The surface covered by this binder was a stretch of beta strands and neighbouring loops, where hydrophobic and aromatic side chains lay among lysines and arginines. It belonged to the UPF0125 protein JAB4_028160, from Pseudomonadota, and an 84-residue minibinder met it with four strands of its own. All the structures and outcomes here were computed, and none was tested by experiment.

The target sequence was: MAETSMQVQVCHALPDSSFLRTLTVPAGTTIGQAVALSGLLQEMPGIDLAVNMVGIYGKKKPLDTVLHEHDRVEVYRPLQADPKEARRRRASGKPAKG

The binder started as: GVDININADEGNFFFSFNYEKKDKKESYWGQIQKDGDDVDMILASDDNVSKKEQRRLQRKLKKAVKKKRSKKAIKKAIKKVLSQ

Here is the predicted structure of the unmutated complex.
Amino acid sequence: MAETSMQVQVCHALPDSSFLRTLTVPAGTTIGQAVALSGLLQEMPGIDLAVNMVGIYGKKKPLDTVLHEHDRVEVYRPLQADPKEARRRRASGKPAKG
Amino acid sequence: GVDININADEGNFFFSFNYEKKDKKESYWGQIQKDGDDVDMILASDDNVSKKEQRRLQRKLKKAVKKKRSKKAIKKAIKKVLSQ
């Protein structure tokens, strides 16, 4: 069986840590597959692709995006619209009814 | 020049750029999230960038984008830092 391969990267950064891995993957590999193959989810088990956005070179993309040679998959931190406001609400006890 | 890709989503900004300093080409990526009056910025880089250089650039960029609220303003601020 002849398989065409390509090199891609998967990365994720936190304030005190970062992940960067170069992979050789088959042509047709998607963002979601590359993330799974990279070992990122095992090394950083707080990542959840249903919550964390992903992208390529700063552009948000769906998980089923097909990758090309030299693509860098970036897994982003979860959105926190107002971290200080969220902390204040927990300290005061009750969230507003939504 | 510098190619900056930036995307905004609900007060967060995701970015990627290349930065050439002396004989080195360095690739950076990260994320900006507003934290009240402060900014929370994550910057990461290729393996060929020292952590010292990465942290120094992160401090400069964080200061430059702290009061910027739009994709356009943030991109301009990043370009200004990188042109120094």
């Amino acid at each position: 069986m002849a398989e065409t391969s390509m090199q891609v990267q998967v990365c994720h950064a936190l304030p005190d840590s970062s992940f960067l891995r170069t992979l050789t993957v088959p042509a047709g590999t998607t963002i979601g597959q590359a993330v799974a193959l990279s070992g990122l989810l095992q090394e950083m088990p707080g990542i959840d692709l249903a919550v964390n956005m992903v992208g390529i070179y700063g552009k948000k993309k769906p998980l089923d995006t097909v990758l090309h040679e030299h693509d860098r998959v970036e897994v982003y931190r979860p959105l926190q619209a107002d971290p200080k406001e969220a902390r204040r609400r927990r300290a005061s006890g009750k969230p507003a009814k939504g | 020049g510098v190619d900056i890709n930036i995307n905004a989503d609900e007060g967060n900004f995701f970015f990627s750029f290349n930065y050439e300093k002396k004989d080195k080409k360095e690739s950076y990526w990260g994320q900006i999230q507003k934290d009240g009056d402060d900014v929370d910025m994550i910057l990461a880089s290729d393996d060929n960038v020292s952590k010292k250089e990465q942290r120094r650039l992160q401090r400069k960029l964080k200061k430059a984008v702290k009061k910027k609220r739009s994709k356009k303003a943030i991109k301009k601020a990043i370009k200004k830092v990188l042109s120094q």

Each variant was made from, and compared with, the best design up to that point, which I'll call the parent sequence.

Within the binder, the D38E change left predicted affinity about the same. On strand 4, the aspartate had formed a salt bridge with target K84, and the longer glutamate reached target R87 instead, apparently an even trade. The parent sequence stayed.

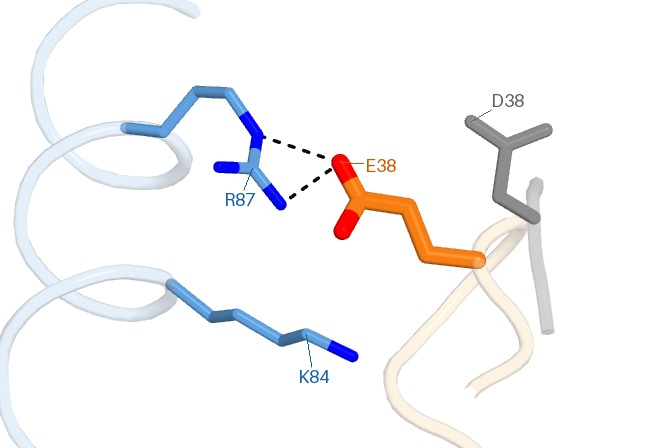
D38E beside target K84 and R87, with the old side chain gray, the new one orange and target residues blue. Each close-up shows one of several predicted models, with close polar atoms joined by dashes; the description keeps to bonds found in a majority of the models.

F14K, on the binder's strand 2, weakened predicted binding and was dropped. The phenylalanine had rested against target M53 and Y76, whereas with lysine the binder could not be placed reliably. A charge was probably unwelcome on that hydrophobic patch.

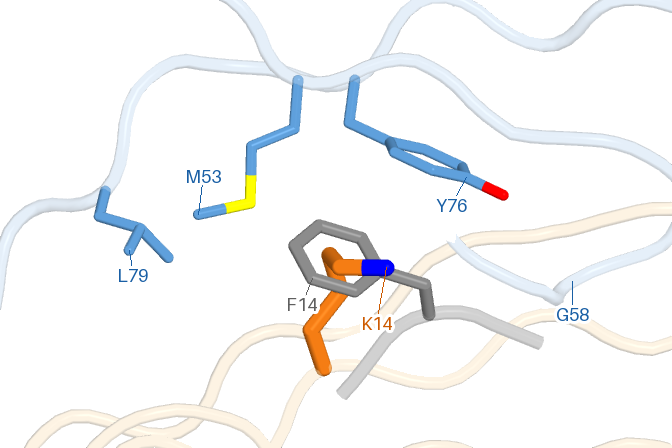
F14K laid onto the earlier pose, with target M53, G58, Y76 and L79.

The W29V variant was predicted to bind worse and was also dropped. From strand 3, the tryptophan had covered target C11, R72 and E74. Valine left the complex uncertain, perhaps because it was too small to span that surface.

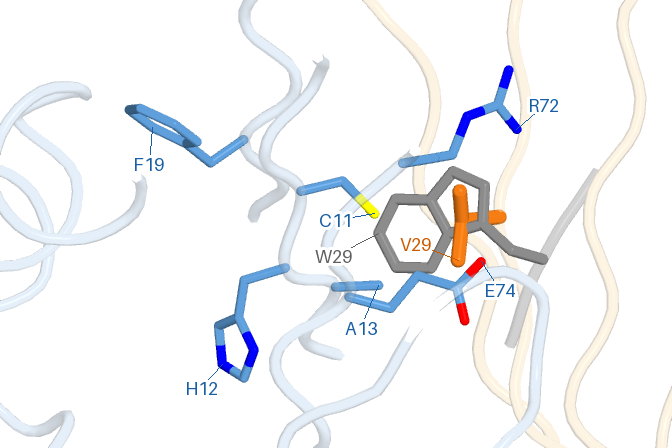
W29V near target C11, A13, R72 and E74.

Together, N5D and D38P basically moved predicted binding nowhere, and neither was kept. On strand 1, position 5 only grazed target Y57 either way. Proline gave up the salt bridge to target K84, and binder Y28 lost its backbone hydrogen bond to target R72, so both links looked dispensable.

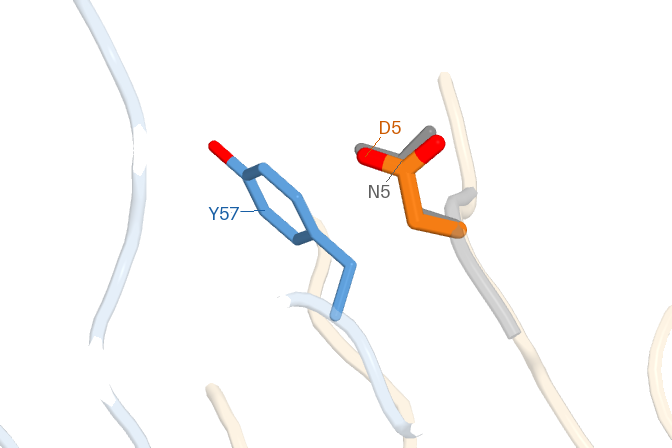
N5D beside target Y57, with the old binder laid onto the new pose.

For D9N with F14V, computed affinity showed no real departure from the parent sequence, which stayed. Position 9, on strand 1, lost its salt bridge to target K60, while the valine held target Y76 but let go of M53. Set beside the lysine result, this suggested that hydrophobicity mattered more than size at position 14.

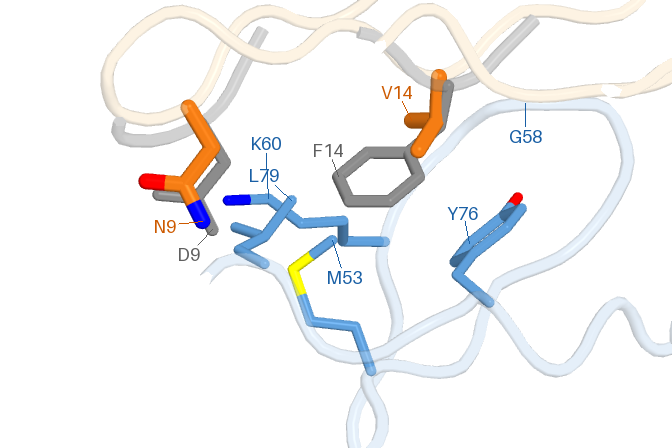
F14V and D9N with target M53, K60, Y76 and L79.

Following D35N, the binder was expected to bind about as strongly as before, and the mutation was not kept. The strand 3 aspartate had leaned on target P83, and asparagine merely brushed target D82. Binder F14 picked up target L79, possibly compensating.

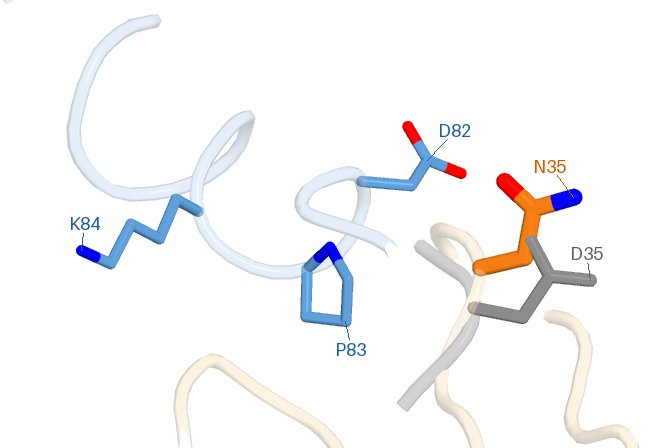
D35N beside target D82, P83 and K84.

The N7D change increased predicted affinity and entered the parent sequence. On strand 1, asparagine had hardly reached target G58 and K60. Aspartate settled against target K59 and K60 and hydrogen-bonded to the K60 backbone. Its negative charge plausibly suited those lysines, outweighing the loss of binder Y28's backbone bond to target R72.

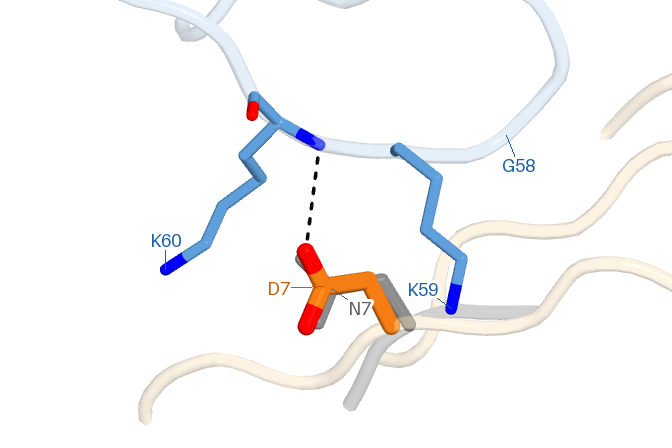
N7D with target G58, K59 and K60.

D46E with I78M strengthened modelled binding, and both were carried forward. Loop residue 46 went from skimming target L20 and R72 to skimming only L20, and residue 78, in helix 2, made no lasting contact in either form. The contacts did not explain the gain, and neither mutation could be credited alone.

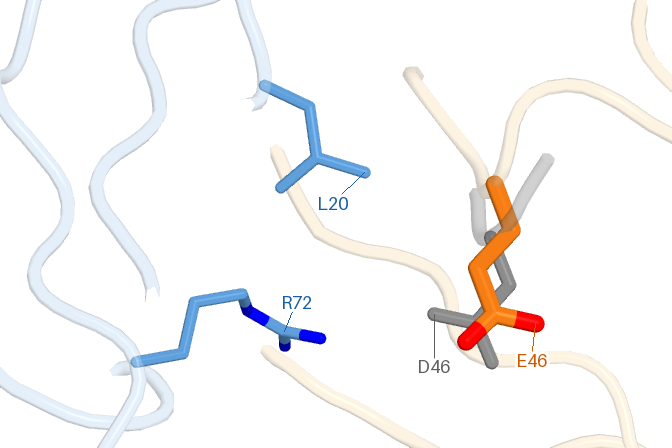
D46E near target L20 and R72.

The variant carrying D7Y and I42T was predicted to bind far worse and was discarded. Tyrosine still touched target K60 but lost the aspartate's hydrogen bonds to the backbone of target G58 and K60. On strand 4, the smaller threonine kept target L14, P15 and R77 but lost A13. Binder I6, D9 and Q33 also lost polar links, so the damage spread, though either mutation could have caused it.

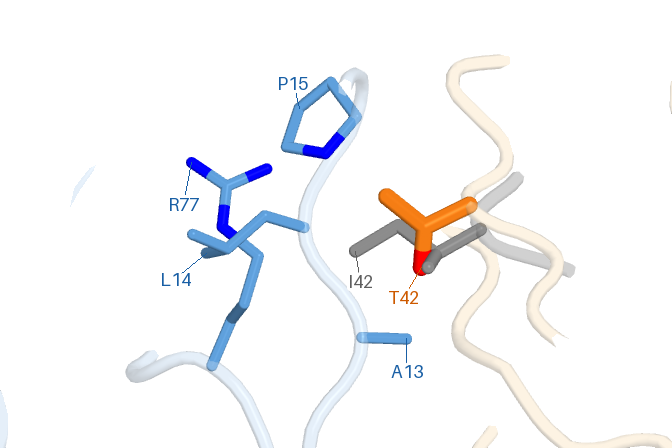
I42T with target A13, L14, P15 and R77.

D7E with S16I pushed predicted binding sharply downward, so the parent sequence stayed. No dependable arrangement of the complex emerged. Glutamate may have been too long for the aspartate's niche at target K59 and K60. On strand 2, serine had touched target Y57 and hydrogen-bonded to target R72, a bond that isoleucine's side chain could not offer.

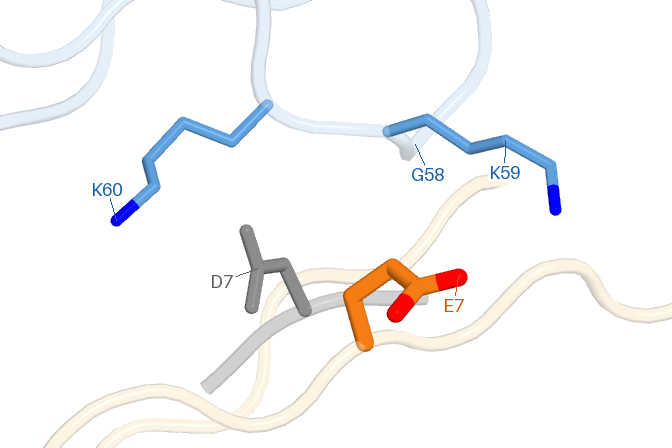
D7E with target G58, K59 and K60.

For A44W, computed affinity declined from the parent sequence, and alanine was retained. That small strand 4 residue had scarcely met target A13 and S18. Tryptophan pressed against both, reached target S17 and hydrogen-bonded to the backbone of target L14. These added contacts did not account for the decline, though the bulk may have been awkward to fit.

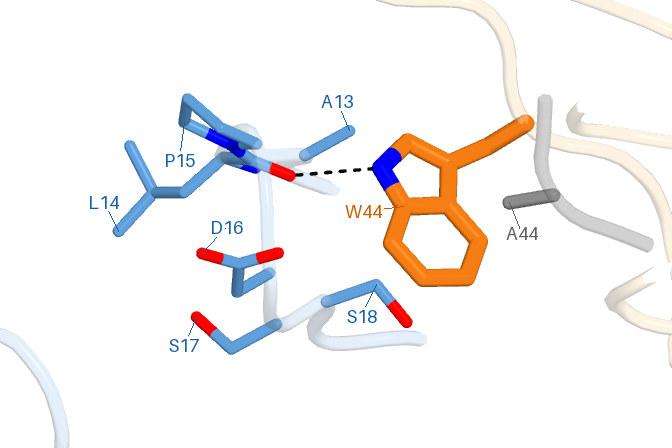
A44W with target A13, L14, S17 and S18.

Following D9W and Y28E, the binder was expected to bind much more weakly, and both were dropped. The aspartate had touched target M53 and paired with target K60, while the strand 3 tyrosine had only grazed target R72. The variant found no convincing placement. A large ring replacing a charge partner was one possible cause, but the mutations were not separated.

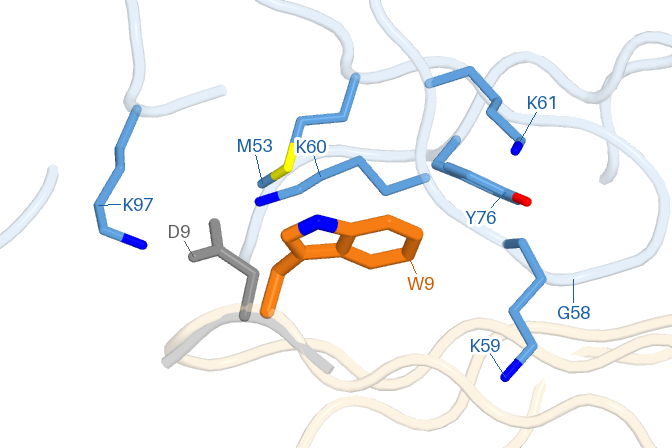
D9W laid onto the earlier pose, with target M53, K59, K60 and Y76.

The S16M change greatly decreased predicted affinity and was rejected. Methionine still lay against target Y57, but the hydrogen bond to target R72 vanished, as did binder I6's backbone bond to target K59. This pointed to a need for a small polar residue, consistent with the earlier variant containing S16I.

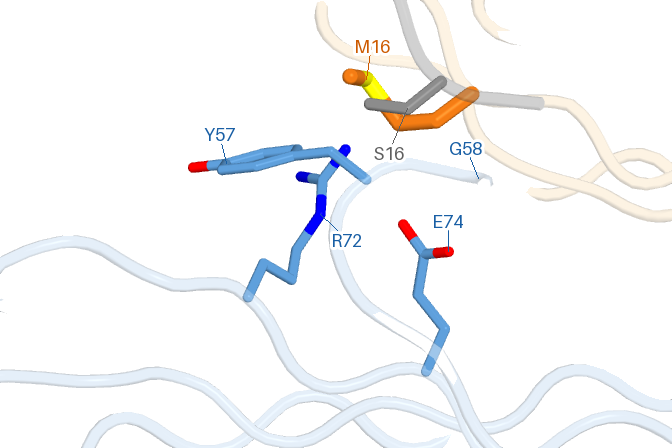
S16M with target Y57, G58, R72 and E74.

W29F left modelled binding much as it was, and tryptophan stayed. Phenylalanine kept target C11 and R72, gave up L20 and E74, and gained A13. A smaller aromatic ring apparently sufficed where valine had not.

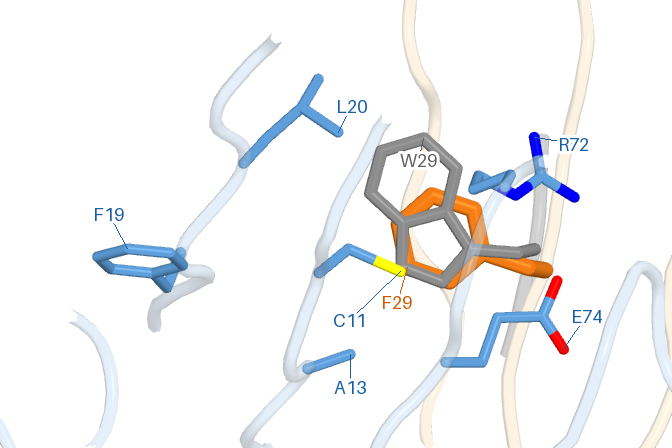
W29F with target C11, A13, L20, R72 and E74.

The N12Q variant was predicted to bind better and became the parent sequence. On strand 2, glutamine remained against target L79 but lost the asparagine's hydrogen bond to the backbone of target R77. Meanwhile, binder Q33 switched its hydrogen bond from target R77 to the backbone of target Q80. That rearrangement may have helped, though the contacts gave no clear reason.

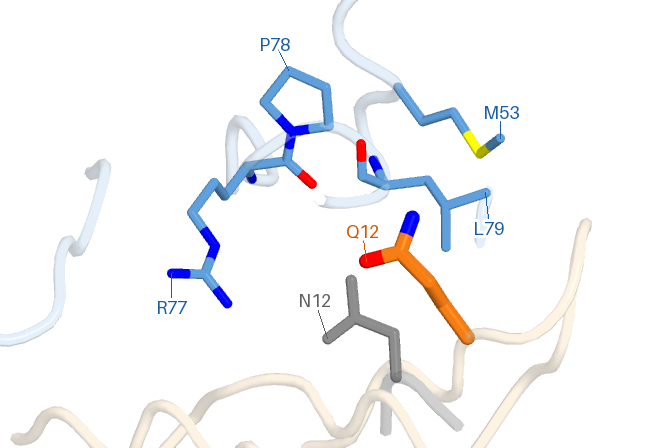
N12Q with target M53, R77, P78 and L79.

Combining W29F with D40I drove predicted binding steeply downward, and neither was kept. The binder's position on the target became uncertain. On strand 4, the aspartate had formed a salt bridge with target R77, which isoleucine could not replace. Since W29F alone had been tolerated, D40I was the likelier cause, although it was never tried alone and the parent sequence had since changed.

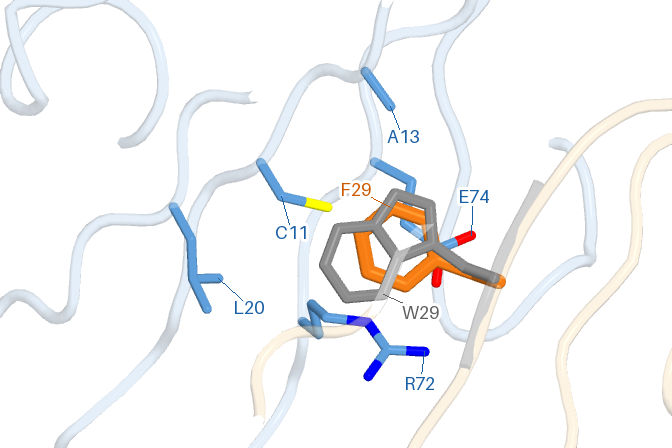
W29F laid onto the earlier pose, with target C11, A13, L20, R72 and E74.

For Y19R, computed affinity stayed about level with the parent sequence, which was retained. Neither side chain at this strand 2 position engaged the target consistently, which probably explained the indifference.

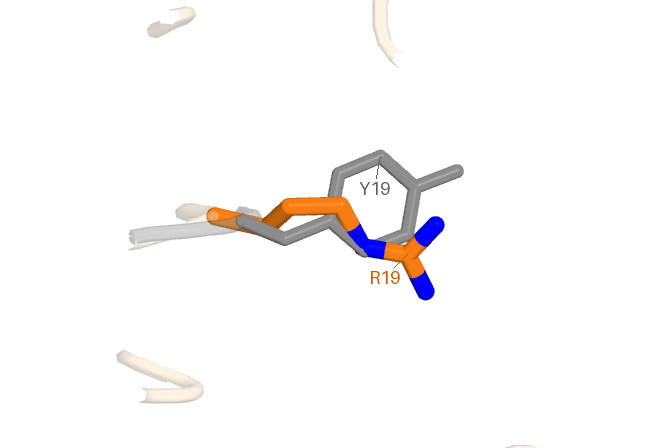
Y19R, with no target residue close enough to be drawn.

The best design overall carried N7D, N12Q, D46E and I78M. It had a confidently modelled interface and was predicted to bind far better than the start.

Its sequence was: GVDINIDADEGQFFFSFNYEKKDKKESYWGQIQKDGDDVDMILASEDNVSKKEQRRLQRKLKKAVKKKRSKKAIKKAMKKVLSQ

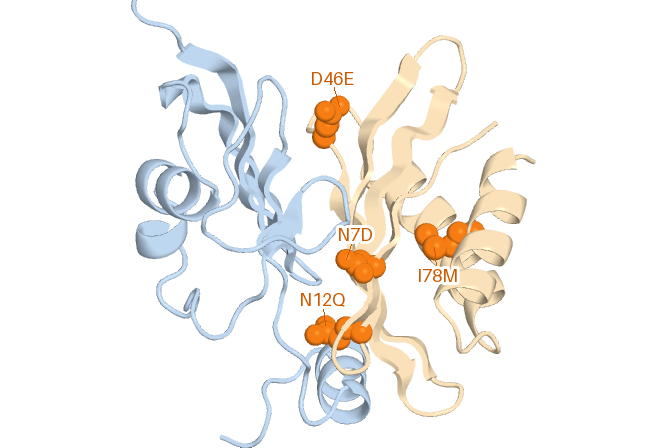
The whole final complex, with the target pale blue, the binder pale orange and side chains that differ from the start as orange spheres.

So what did this target want from a binder? The predictions favored an aspartate at binder position 7, beside target K59 and K60, and a small hydrogen-bonding residue at 16, facing target R72. They favored a hydrophobic side chain at 14 against target Y76, an aromatic ring at 29 over target C11 and R72, and glutamine at 12 against target L79. Less directly, paired mutations supported keeping an acid at 40 for target R77 and isoleucine at 42, while binder E46 and M78 helped as a pair for unclear reasons. Binder positions 19, 35 and 38 tolerated what was tried. The things to avoid were a positive charge at 14, a small aliphatic residue at 29, larger hydrophobic residues at 16, and bulky rings at 44 and possibly at 7 and 9.